Changing a minibinder against a DUF3850 domain

A threonine on a strand of the target, a DUF3850 domain-containing protein from unclassified Collinsella, sits where two parts of an 83-residue minibinder meet. The binder's fourth strand pairs with the threonine's strand, and the binder's helix lies across its side chain. All structures and binding effects described here come from prediction, and none is measured.

Target sequence: MTKSTVATLKIRPSIFDLIRKGIKEYEIRDSSLEGVDIICYLDSETGAFLGSFTVDGVERVGRSADQQTIERSGVNVDTFFELFPPASVGGPDALWVAKLQKPVDINDALGIG

Starting binder: MILAKREKEDEEDGLISIAEIYKDKDGNFYLSVTVKDKGTGKVVFNLELKLKSDHLEESDKPEIEFYLDLGEKIVERFIKERR

The predicted pose of the binder on its target:
């Protein structure tokens, strides 16, 4: 029995375009992505399916690694801390970093896991 | 707890397909896809996917509809490959 874990994430289409082009290689969230094999992206405004990617690993990183995480995020430092405030001011204690591997037709992804 | 369900009959192939999104007692979400032979009741296909989403219990229909649509596509692929 093959088990796959699928996540749905909302994203702006312009940011998804960076992922599709291979410019943005990492997905970063303040909620657990542990065990996720496939990410399916939905338009944050409309809910429309934009595409899906296989995941080549998920890492839980502490906030002491923020400088590296910012570099992987593809956003500037000000935007990063707007999204993920430091823990000292009530932000998350850790972040989850998923490496996006390759696009997949989710209908063909049966048996990944 | 079942959050959503979509059931279809395939009269030509004699199959019933069921896609369910449900939450288990530990709070985990799943998409369960089952295809049964209509005449015997025998399960001829079953697939279960663990789902990660913060919003499946809310009235946010896009994620629910996406997973139910995915379930239908999985069934369509199974039926096509079975033939």
């Amino acid at each position: 029995m093959t088990k796959s874990t699928v996540a749905t994430l909302k994203i702006r289409p312009s940011i998804f375009d960076l992922i599709r082009k291979g410019i943005k290689e990492y997905e970063i969230r303040d909620s657990s992505l542990e065990g996720v094999d496939i990410i399916c992206y939905l338009d944050s405004e409309t809910g429309a399916f934009l595409g899906s990617f296989t995941v080549d690993g998920v890492e839980r990183v502490g906030r002491s690694a923020d400088q590296q995480t910012i570099e992987r995020s593809g956003v500037n430092v000000d935007t990063f801390f707007e999204l993920f405030p430091p823990a000292s001011v009530g932000g998350p204690d850790a972040l989850w970093v998923a490496k996006l591997q390759k696009p997949v037709d989710i209908n063909d992804a049966l048996g990944i896991g | 707890m079942i959050l959503a369900k979509r059931e279809k009959e395939d009269e030509e192939d004699g199959l019933i397909s069921i896609a369910e999104i449900y939450k288990d007692k530990d709070g985990n979400f799943y998409l369960s896809v089952t295809v049964k032979d209509k005449g015997t009741g025998k399960v001829v296909f079953n697939l279960e996917l663990k789902l990660k989403s913060d919003h499946l219990e809310e009235s946010d229909k896009p994620e629910i509809e996406f997973y139910l649509d995915l379930g239908e596509k999985i069934v369509e692929r199974f039926i096509k490959e079975r033939r």

That threonine is T8. At the start, binder K50 and K52 form backbone hydrogen bonds with target S4, V6 and T8. Along the binder's helix, E63, F66 and Y67 surround T8, L70 and I74 meet target I106 and L110, and R77 forms a salt bridge with target D108. Every change below is made in the binder and judged against the parent sequence, meaning the best one up to that point.

What happens with Y67→W and K73→E, both in the helix? Result: the pair is computed to be unfavorable. W67 touches target V6 and T8 as tyrosine did, and position 73 still only grazes target N107. The contacts leave the decline unexplained.

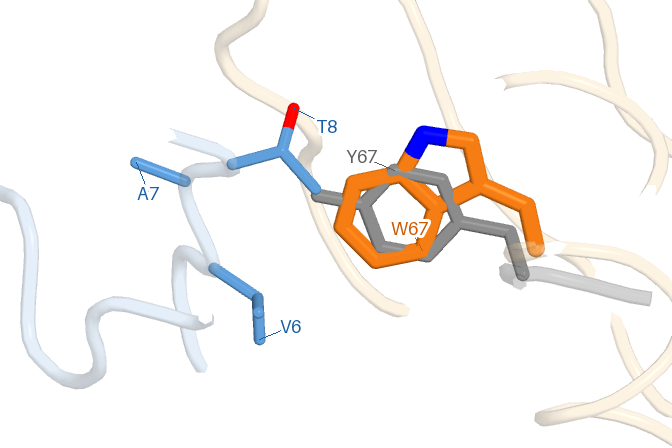
Y67→W beside target V6, A7 and T8, with the old side chain gray, the new one orange and target residues blue. These views use one predicted model apiece and draw its polar contacts as dashes; a bond that most other predictions lack is treated as absent in the text.

How does K52→Q fare in the fourth strand? Result: it is computed to be unfavorable. Glutamine keeps the backbone bond to target V6 but loses the one to T8, along with lysine's hydrogen bond to the target E34 backbone. A shorter, neutral side chain may be less able to hold that loop.

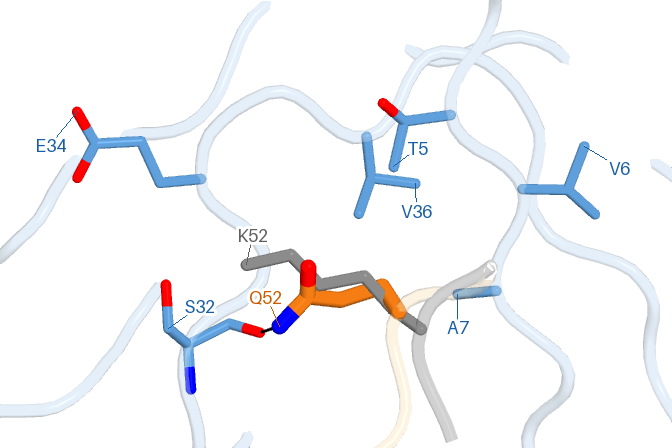
K52→Q with target V6, A7, E34 and V36.

What about E63→D and F78→W in the helix? Result: this variant is computed to be favorable and becomes the parent sequence. D63 keeps the hydrogen bond to target T8 and adds a salt bridge with target K10, while W78 just brushes target I112. Binder S53 also gains a hydrogen bond to T8. The shorter acid may sit better between T8 and K10, though neither change is tested alone.

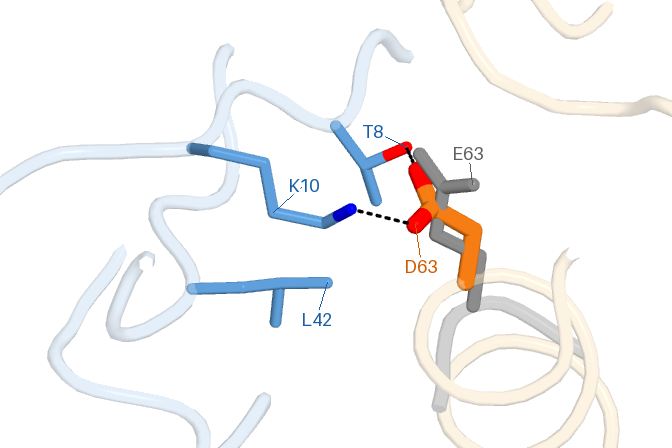
E63→D with target T8, K10 and L42.

What does K50→V do in the fourth strand? Result: the change is computed to be favorable and is carried forward. Valine preserves the backbone bonds to target S4 and V6 and the contact with T5, and it now rests against target K3, as does binder E48. Valine suits strands, and removing a positive charge near K3 plausibly helps too.

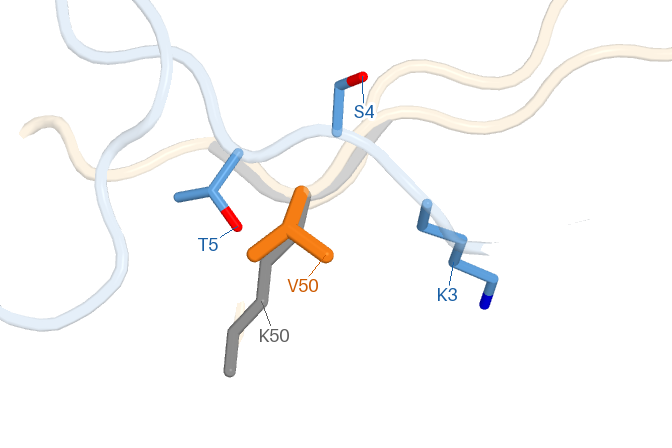
K50→V with target K3, S4 and T5.

How do D63→W and K73→T play out in the helix? Result: together they are computed to be strongly unfavorable. Tryptophan gives up the hydrogen bond to target T8 and the salt bridge to K10, and binder S53 and F66 lose T8 as well. T73 moves closer to target N107. A bulky ring in this polar spot is the likelier cause.

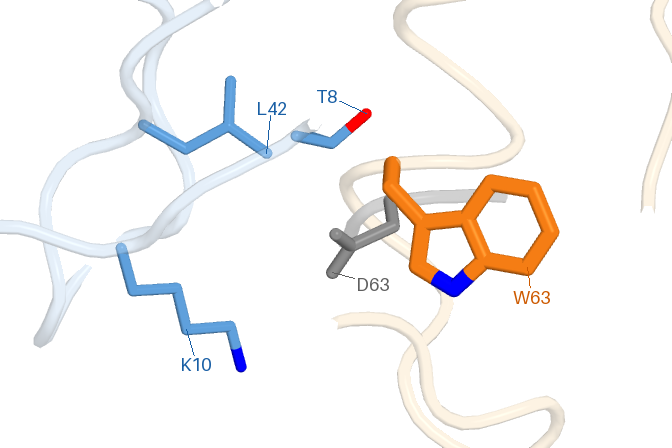
D63→W with target T8, K10 and L42.

What follows from Y67→H alone? Result: histidine is computed to be unfavorable. In the parent sequence, tyrosine touches target V6 and T8 and hydrogen-bonds to the T8 backbone. Histidine still bonds to T8 but loses V6, suggesting that a smaller, more polar ring covers this patch less well.

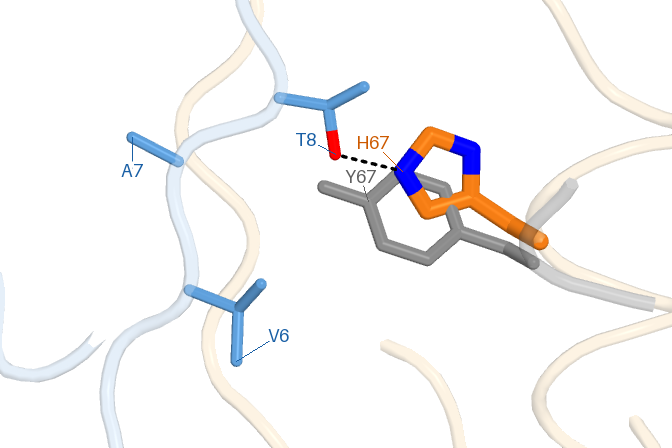
Y67→H with target V6, A7 and T8.

What is the effect of K73→I and R77→K, farther along the helix? Result: the combination is computed to be unfavorable. Position 73 remains marginal. K77 still lies against target N107 and I112, but arginine's salt bridge to D108 and hydrogen bond to the I112 backbone are gone. Charge alone seems insufficient without arginine's longer, forked end.

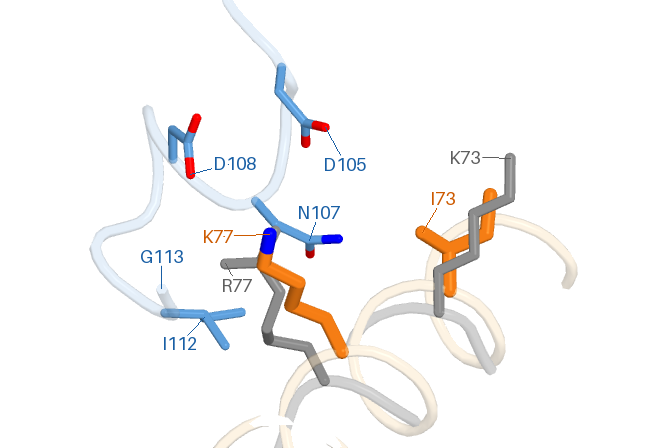
R77→K and K73→I with target N107, D108 and I112.

How does F66→T turn out, mid-helix? Result: it is computed to be strongly unfavorable. Phenylalanine nestles among target T8, C40, L42 and F49, and with threonine the model cannot place the binder reliably. The small, polar side chain probably leaves this largely hydrophobic patch uncovered.

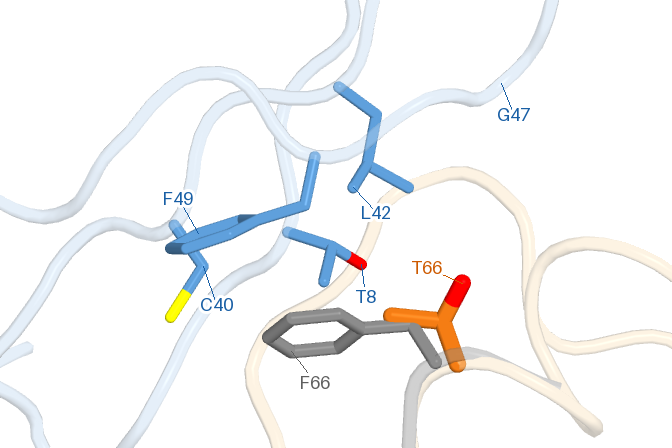
F66→T, laid onto the earlier design's pose, with target T8, C40, L42 and F49.

And E48→K in the fourth strand with F66→Y? Result: this variant is computed to be strongly unfavorable, and again no dependable binding arrangement emerges. In the parent sequence, E48 forms a salt bridge with target K3, which lysine would repel. Tyrosine would bring a hydroxyl into the hydrophobic patch. Either could be responsible.

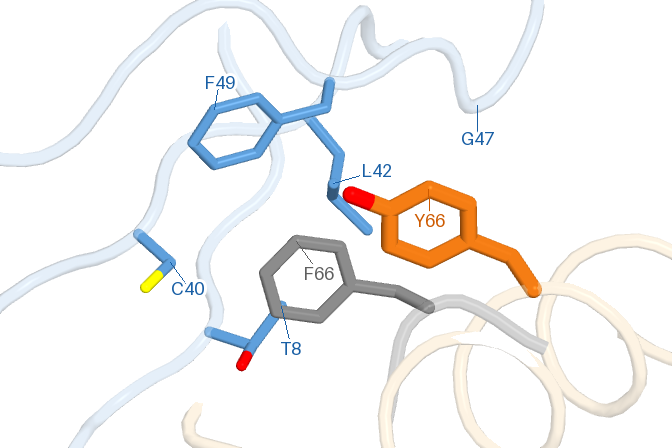
F66→Y with target T8, C40, L42 and F49.

What comes of V50→I with Y67→M? Result: the two are computed to be unfavorable. Isoleucine reproduces valine's contacts along the target strand. Methionine touches target T8 but loses V6 and tyrosine's hydrogen bond, and binder D63 stops bonding to T8. The missing ring is the more likely culprit, although it is not isolated.

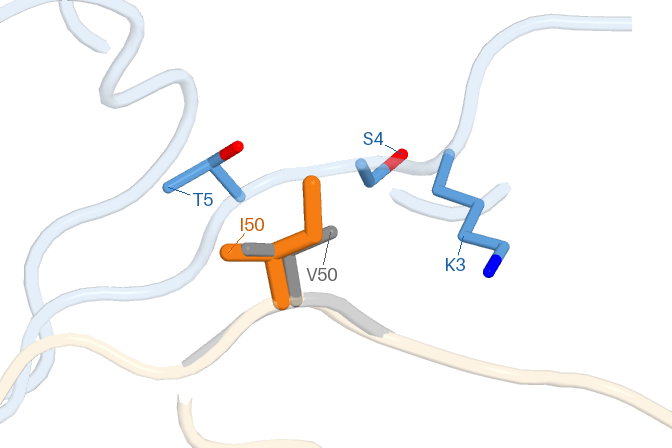
V50→I with target K3, S4 and T5.

What about L51→I in the fourth strand and P62→E in the helix? Result: this pairing is computed to be unfavorable. Position 51 skims target V6 either way. E62 keeps proline's contact with target G47 and forms a salt bridge to K10, but binder D63 loses its own. The new acid appears to displace an interaction without adding anything.

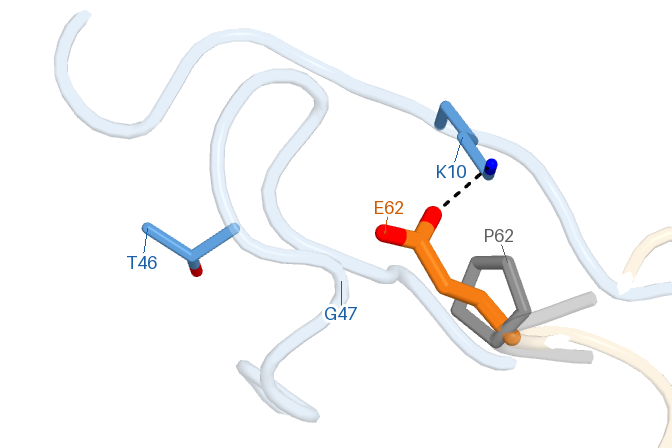
P62→E with target K10, T46 and G47.

How do K52→R and W78→E compare with the parent sequence? Result: they are computed to be unfavorable. Arginine keeps the bond to the target E34 backbone and adds contact with T5 and A7, but drops the hydrogen bond to S32. E78 leaves target I112, and binder I74 and R77 lose interactions with that residue too. A looser hold on the target's tail may matter.

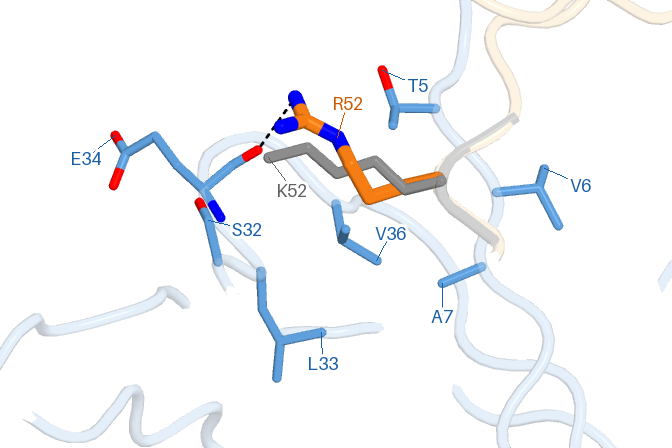
K52→R with target T5, A7, S32, E34 and V36.

What happens with the strand neighbors L49→W and V50→H? Result: the variant is computed to be unfavorable. W49 meets target L110 as leucine did. H50 keeps the backbone pairing and hydrogen-bonds to target T5, but both it and binder E48 lose target K3, salt bridge included. That loss may outweigh the new bond.

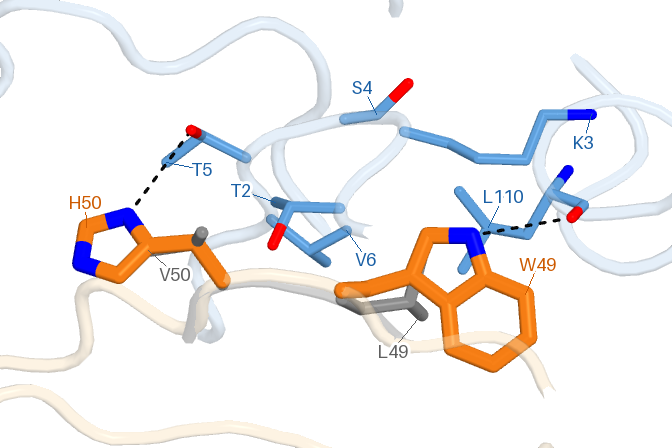
V50→H and L49→W with target K3, T5 and L110.

What do S53→R, just past the fourth strand, and R77→T produce? Result: their joint effect is computed to be strongly unfavorable. Serine's hydrogen bonds to target T8 vanish, and R53 finds no lasting partner. T77 bonds to target N107 but loses D108 and the I112 backbone. Polar links break in separate regions, so the blame cannot be apportioned.

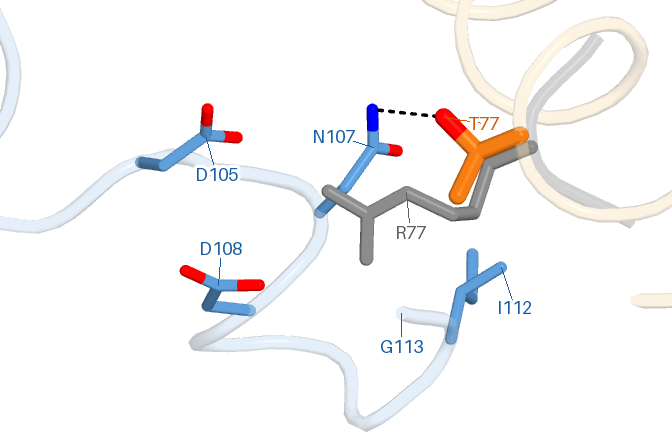
R77→T with target N107, D108 and I112.

How does E48→Y with L70→F in the helix fare? Result: it is computed to be strongly unfavorable. The binder shifts, and F70 lies against target T8 and L42, whereas leucine met I106. Y48 loses target K3, and binder V50 loses its backbone bond to S4. Added bulk or the missing salt bridge could be disturbing the strand pairing.

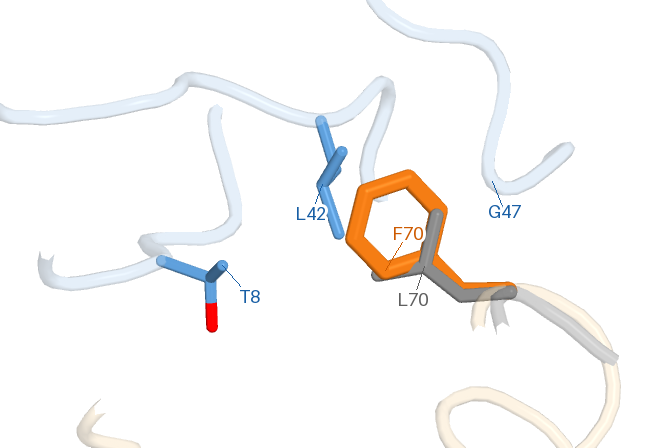
L70→F with target T8, L42 and G47, the old binder laid onto the new pose.

What about L47→I in the fourth strand with Y67→F? Result: this pair is computed to be favorable, and both changes are kept. I47 stays peripheral, near target I112. F67 covers target V6 and T8 without tyrosine's hydrogen bond, while binder K52 regains its backbone bond to T8 and K73 gains a bond to target N107. A six-membered ring may fit best here, but the phenylalanine is not tested alone.

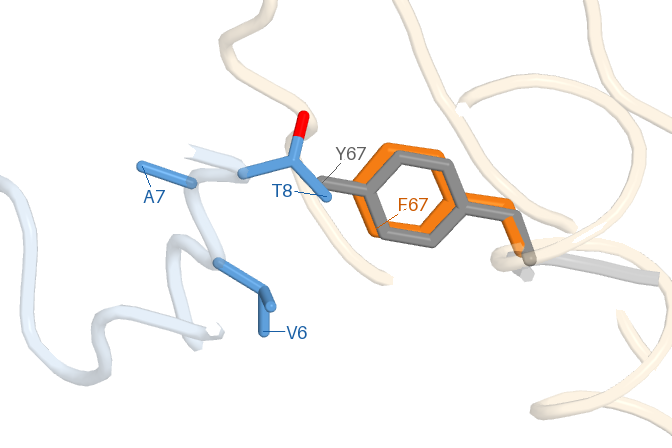
Y67→F with target V6, A7 and T8.

That last variant is the best overall, carrying L47→I, K50→V, E63→D, Y67→F and F78→W. It is computed to be far more favorable than the start, with a confidently predicted interface.

Final binder: MILAKREKEDEEDGLISIAEIYKDKDGNFYLSVTVKDKGTGKVVFNIELVLKSDHLEESDKPDIEFFLDLGEKIVERWIKERR

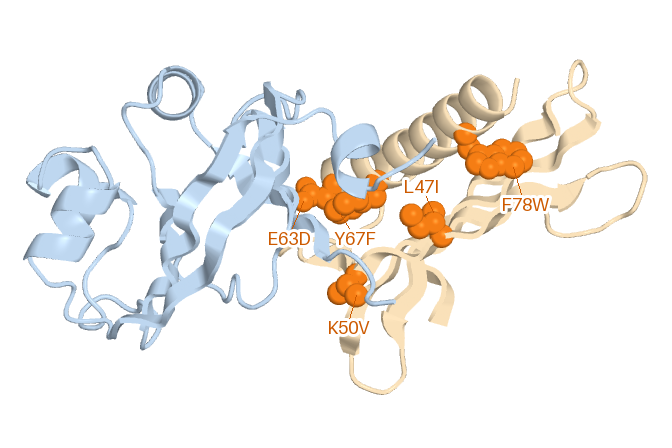
The final complex, with the target pale blue, the binder pale orange and side chains that differ from the start as orange spheres.

The predictions favor a binder that pairs its strand with target S4, V6 and T8, using valine at 50, an acid at 48 facing target K3, and lysine at 52 reaching the E34 backbone. Around T8 they favor small polar side chains, S53 and D63, the latter also pairing with target K10. The helix should offer phenylalanine at 66 to target C40, L42 and F49, and a six-membered ring at 67 to V6 and T8. Beyond these, aliphatic L70 and I74 cover target I106, L110 and I112, and arginine at 77 engages D105 and D108.

The clearest things to avoid are threonine at 66, glutamine at 52, histidine at 67 and a return to lysine at 50. Evidence from paired changes also argues against bulk at 53, 63 or 70, a competing acid at 62, a hydroxyl on the ring at 66, and giving up E48 or R77.